# Tuning a minibinder against uroporphyrinogen-III C-methyltransferase

A cysteine at the end of a short strand sits amid this binding site on bacterial uroporphyrinogen-III C-methyltransferase. Beyond it runs a basic loop, and nearby lies a helix bearing leucines, lysines and an arginine. The binder is a 93-residue miniprotein.

Target sequence: MRNGFVSLVGAGPGDADHLTLGALKALQSAQAVLYDALVSEDIIALAPTKCVKICVGKRGDRLSVPQDKTNALMVRLAKKGLHVVRLKGGDPSVFGRVEEERDYLEAHHIAHKTLPGVTAASAAAAQFSFPLTHRGEARSVTFLTGRTKDGSIDL

Starting binder: GVTSEARRYDFGPRAVFVVQNIRVPADATHADVRAVVERLARAARAAGERDVIFVVRTEDERNVVYAYLDGDELTFELSDDRGSEDFTITLPQ

Modelled complex:
Amino acid sequence: MRNGFVSLVGAGPGDADHLTLGALKALQSAQAVLYDALVSEDIIALAPTKCVKICVGKRGDRLSVPQDKTNALMVRLAKKGLHVVRLKGGDPSVFGRVEEERDYLEAHHIAHKTLPGVTAASAAAAQFSFPLTHRGEARSVTFLTGRTKDGSIDL
Amino acid sequence: GVTSEARRYDFGPRAVFVVQNIRVPADATHADVRAVVERLARAARAAGERDVIFVVRTEDERNVVYAYLDGDELTFELSDDRGSEDFTITLPQ
């Protein structure tokens, strides 16, 4: 049996209008979608009705998402020959732990790719009409999370 | 009152059966969760499903467990603040 494929896909900050065309195409060709709890139902509904849809995230102030458990589910489905979309909020490379997921897939010899997503910062800048940088005034952007890995607010 | 969702997904020669939205109390012990998963696995196998994914959540939604039935073998890991425990259970015929 030939292994399937995993797409690590950014869902953006919530609104389906923020999906990239690449994310949409991956989602529409998916046989399984593993999505974080914060990904909107409108986005998940874009996947085929015959697609496996499993929420792999948690809610509450405590994250106990075992890296190996979500990763193992991805690999199990990919080893059945399925195209698996791992759908993450925002952009996978920004706070998304995508490198851990890629390392796990590499260790199990599962082909994969990463597709970017619109970050919350970019969406907010567009929505409220302000730039994240400004020539001559601001040359850098710092991305900070308001949450630590134990769920508390980091101030 | 928690509603579970059970559905079979067919992809030509491949099929997967998924039972999700299974809820247990937030204070359920590892033994409680094992009993729930084993009971559901026996029921799925009795219904003819031998490749099943179970998704179990605590009612407070702070924990999730993935369990896998592959033929007669049921596997899962229970982990929380108190530690982790692996299970590999061969279901009786």

All structures here are predicted, and every binding outcome is computed from them rather than measured. Each mutant is made from the running best, initially the starting binder, and compared with it. Residues belong to the binder unless assigned to the target.

## The tyrosines facing the target helix

Against the running best, Y66K/L69Y/E77D is predicted to make a far poorer binder. Y66 originally rests on target V56, K69 and L73, while L69 grazes target R76 and E77 lies near the like-charged target D68. The mutant cannot be placed reliably, so its contacts are unknown. Trading an aromatic ring for a positive charge beside target K69 is a plausible cause, but the three substitutions are not separated.

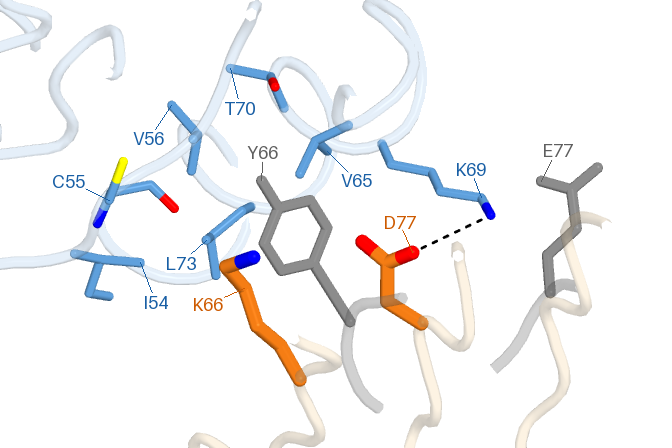
Y66K and E77D near target V56, K69 and L73, with old side chains gray, new ones orange and target residues blue. Each close-up shows one of several predicted models, with close polar atoms joined by dashes; only those that persist from model to model count as bonds in the text.

The model's output for Y68S is impaired binding. Tyrosine lies against target L73 and R76, whereas serine reaches only the arginine, and R57 also loses its hydrogen bond to the backbone of target G57. The small polar side chain probably leaves the leucine less well covered.

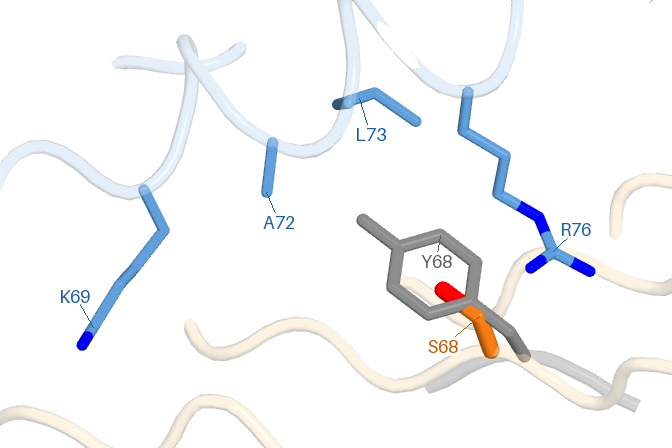
Y68S beside target K69, A72, L73 and R76.

## The first strand and the flanking loops

Once R7V is made, the binder is expected to grip the target far more loosely than the running best does. R7 donates a hydrogen bond to the backbone of target T49. Valine is short and nonpolar, and with it the model finds no dependable binding arrangement.

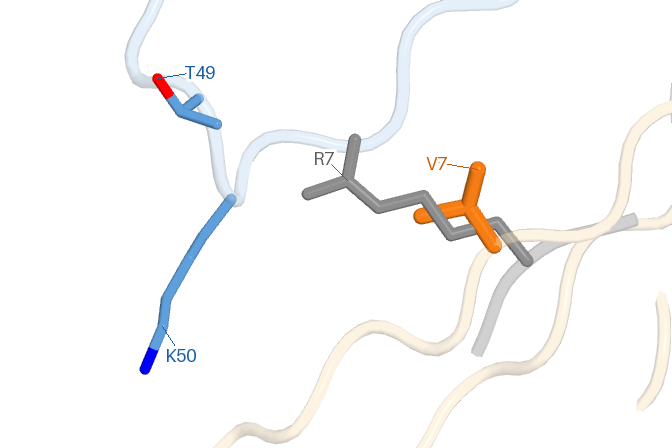
R7V beside target T49 and K50.

By the model's reckoning, the R7L variant is a weaker binder than the running best. Leucine costs less than valine, but again no trustworthy complex emerges. Together, these mutants suggest that a hydrophobic side chain is a poor match for the spot beside target T49.

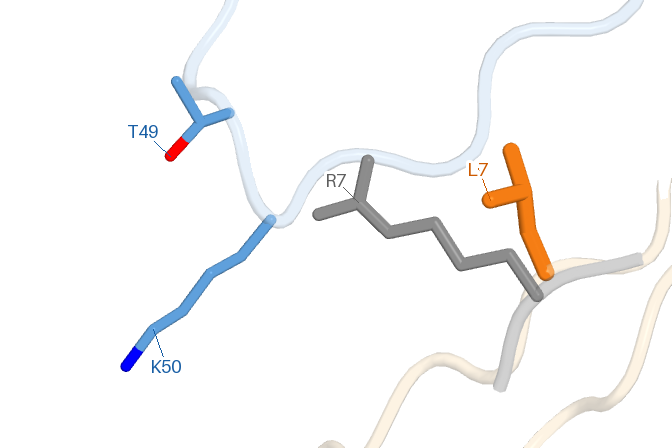
R7L beside target T49 and K50.

E61D seems to enhance predicted affinity, and it becomes the running best. Both acids lie against target R59 and share a backbone-to-backbone hydrogen bond with it, so the local contacts do not explain the gain. Elsewhere, D86 gains a salt bridge with target K69, S79 settles against that lysine, and binder R62 no longer sits close to target R62. The shorter side chain may allow a shift that matches charges better.

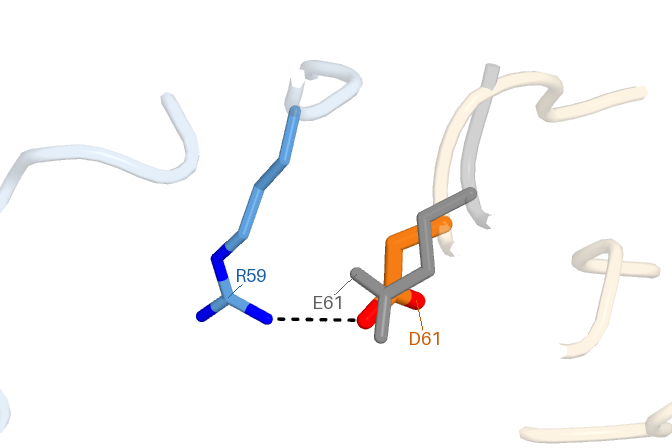
E61D next to target R59.

With R14V, predicted binding goes up, and the substitution is carried forward. Arginine touches target M1 and G81 and hydrogen-bonds to the backbone of target K80. Valine instead rests against that lysine, while P13 meets target M1. Removing a positive charge beside a lysine may help, even though R57 now approaches the like-charged target R59.

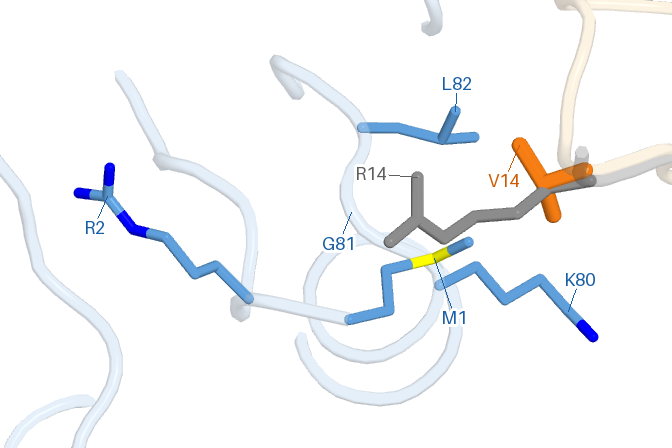
R14V among target M1, K80, G81 and L82.

## The start of the target helix and the periphery

Against the running best, S4Y/V65Y/S79D is predicted to yield a better binder, and all three substitutions are kept. Positions 4 and 65 make no lasting target contact before or after. D79 lies against target K69 as serine did, and Q20 gains contact with target I54. An acid could suit the lysine, but it also sits near the acidic target D68, and no single substitution can be credited.

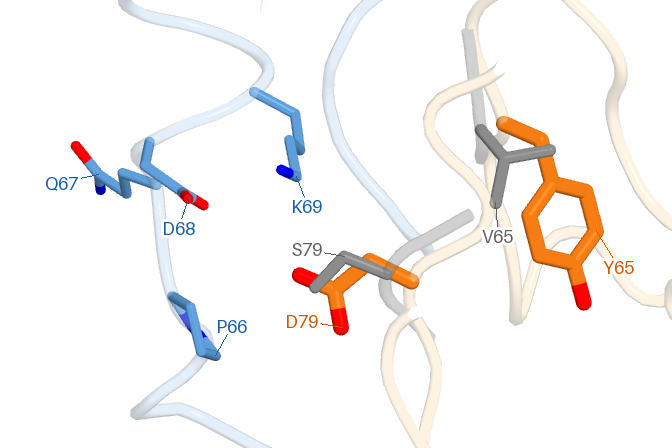
S79D and V65Y, with target P66, Q67, D68 and K69.

For V55E/D79F/D86Y, the model reports greatly impaired binding. V55 sits against target I54, which glutamate only skims, and V18 and Q20 lose their contacts with it too. F79 still touches target K69, but Y86 gives up the salt bridge to it. Likely costs are a charge in a hydrophobic patch and the removal of acids around the lysine, in unknown proportions.

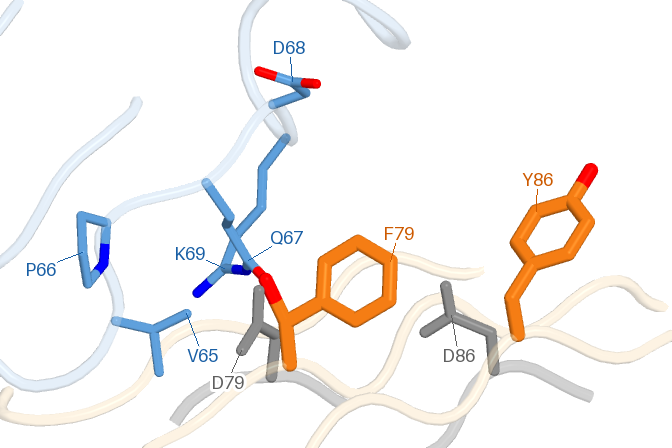
D79F and D86Y near target P66, D68 and K69.

Once T3S is made, the binder is expected to hold on about as tightly as the running best, which stays in place. Neither side chain at this loop position contacts the target consistently. Elsewhere, V64 gains contact with target K58, while Y66 loses a hydrogen bond to the backbone of target V56.

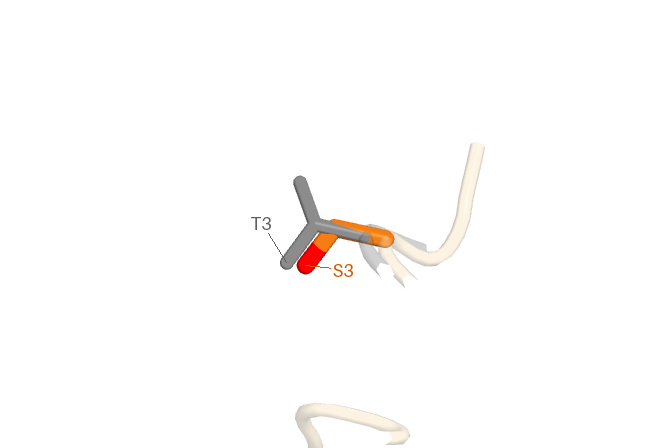
T3S, with no target residue close enough to be drawn.

The model rates R7K about as good a binder as the running best, and it is not adopted. Lysine only brushes target T49, without arginine's hydrogen bond, and V55 loses contact with target I54. Set beside valine and leucine, this suggests that a long, positive side chain matters more here than that particular bond.

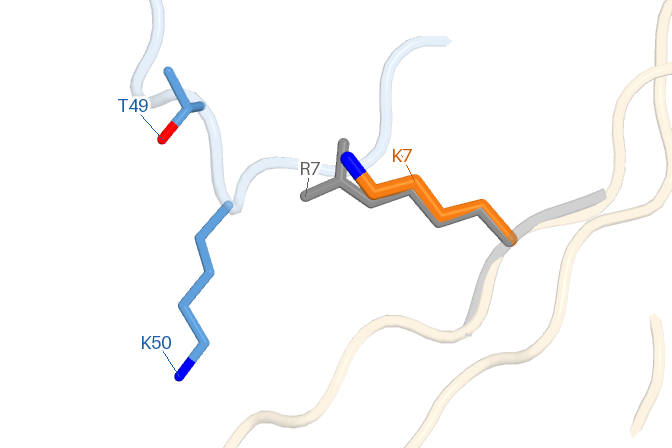
R7K beside target T49 and K50.

R45Q/D61E/N63D seems to leave computed affinity intact, and the running best stands. Position 45 makes no stable target contact, position 63 grazes target K58 either way, and E61 keeps the contacts with target R59. Restoring glutamate has no evident cost in this combination, so the earlier advantage of aspartate may depend on the surrounding sequence.

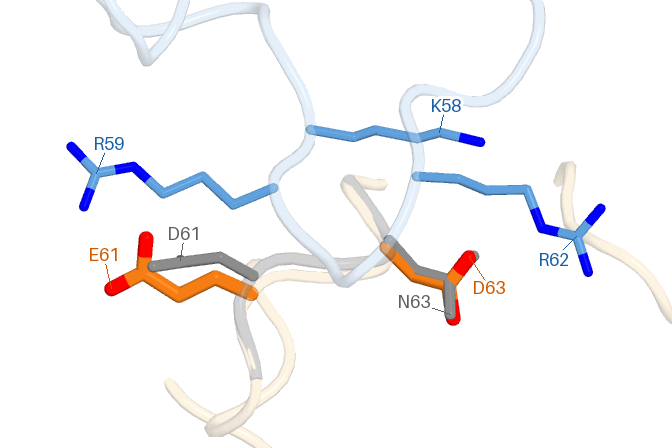
D61E and N63D near target K58, R59 and R62.

## The central strands

With V18Y/R57Y/E77Y, predicted binding goes down sharply. R57 touches target C55 and hydrogen-bonds to the backbone of target C55 and G57, while tyrosine hardly reaches the cysteine. Y18 keeps contact with target I54, adds target V52 and bonds to the backbone of target K53, but Q20 loses its own bond there. Position 77 stays against target K69. The lost backbone bonds may outweigh the new contacts, although no substitution is tested alone.

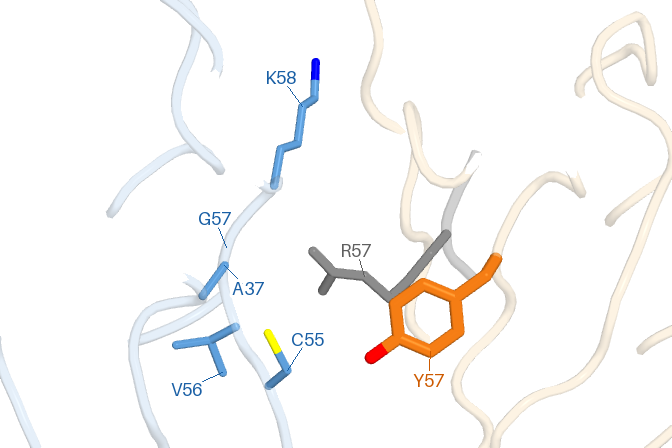
R57Y beside target C55, V56 and G57.

Against the running best, I53W/Y66Q/S84T is predicted to give a much poorer binder. Y66 bonds to the backbone of target V56 and covers target V56, K69 and L73, all of which glutamine merely brushes. W53 keeps target L73 but exchanges target L77 for target R76, and position 84 remains marginal. The hydrogen bonds from R57 to target G57 and from D61 to target R59 also disappear. Both mutants that replace Y66 fare very badly, which implicates its ring without isolating it.

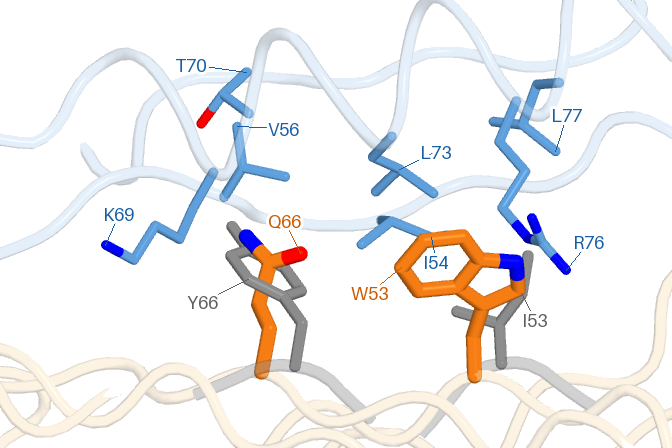
I53W and Y66Q with target V56, K69, L73, R76 and L77.

The model's output for I53Y is essentially unaltered binding, so isoleucine stays. Tyrosine preserves the contacts with target L73 and L77 and adds target K80. Meanwhile, V16 parts from target L77, and D51 and D70 lose their salt bridges with target R76. There appears to be room for a ring, with gains and losses perhaps cancelling.

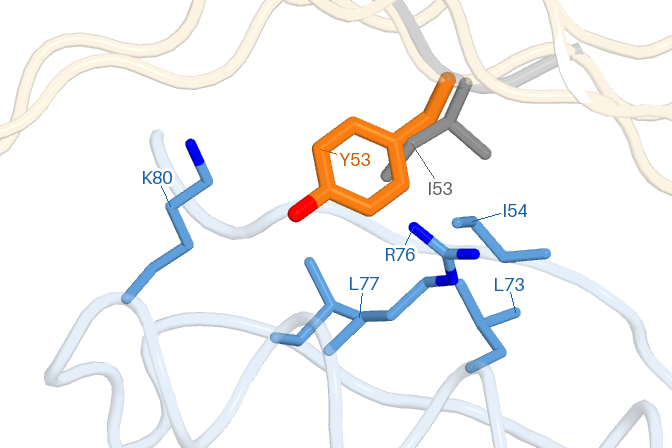
I53Y near target L73, R76, L77 and K80.

Once D51Q/R57F/Y68W is made, the modelled grip is far looser than that of the running best. Q51 replaces salt bridges to target R76 and K80 with a hydrogen bond to the lysine. F57 touches target C55 but cannot make arginine's hydrogen bonds, and W68 keeps target R76 while losing target L73. Any of these could contribute, though both mutants with a ring at position 57 fall steeply, and both replacements of Y68 give up the leucine.

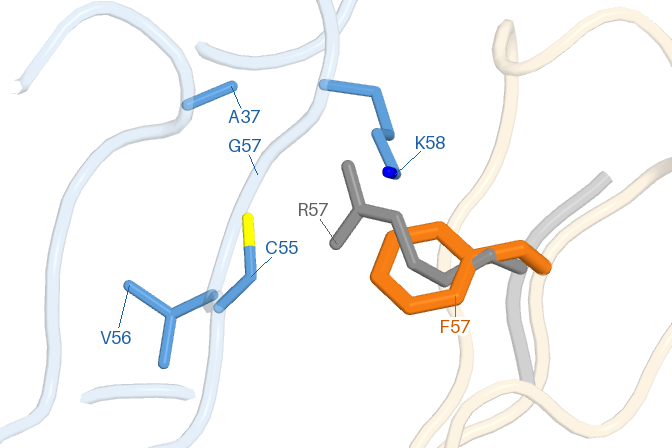
R57F beside target C55, V56 and G57.

By the model's reckoning, V16M/V64L/D79P binds about as well as the running best, and it is not carried forward. Methionine touches target L77 and K80 as valine does, L64 firms up a glancing contact with target V56, and P79 lies against target P66 and K69. These additions may be offset by I53 leaving target L77 and Y66 losing its bond to the backbone of target V56.

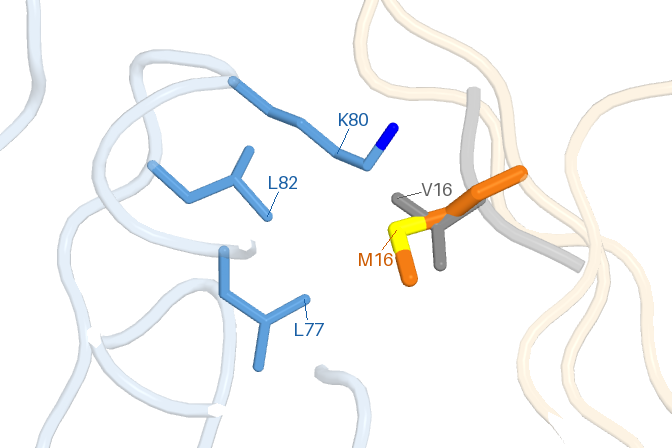
V16M beside target L77, K80 and L82.

## The whole interface

The best design overall carries S4Y/R14V/E61D/V65Y/S79D. It is predicted to bind far better than the starting binder, and its interface is modelled with confidence.

Final binder: GVTYEARRYDFGPVAVFVVQNIRVPADATHADVRAVVERLARAARAAGERDVIFVVRTEDDRNVYYAYLDGDELTFELDDDRGSEDFTITLPQ

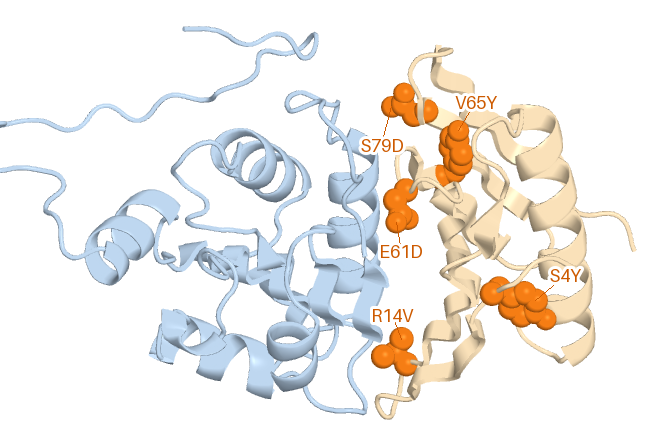
The final complex, with the target pale blue, the binder pale orange and side chains that differ from the start as orange spheres.

The predictions favor an uncharged, largely hydrophobic center over target I54, V56, L73 and L77: valines at 18 and 55, isoleucine or tyrosine at 53, and tyrosines at 66 and 68. Around it, they favor arginine at 57 to bond with the backbone of target C55 and G57, arginine or lysine at 7, and valine over arginine at 14. Acids suit the basic rim, with D51 facing target R76 and K80, D61 beside target R59, and D86 paired with target K69. Position 79 appears tolerant.

The clearest things to avoid are valine or leucine at 7 and serine at 68. On the less direct evidence of combined substitutions, the predictions also disfavor replacing Y66, putting a ring at 57 or a charge at 55, and removing the acids at 51 and 86.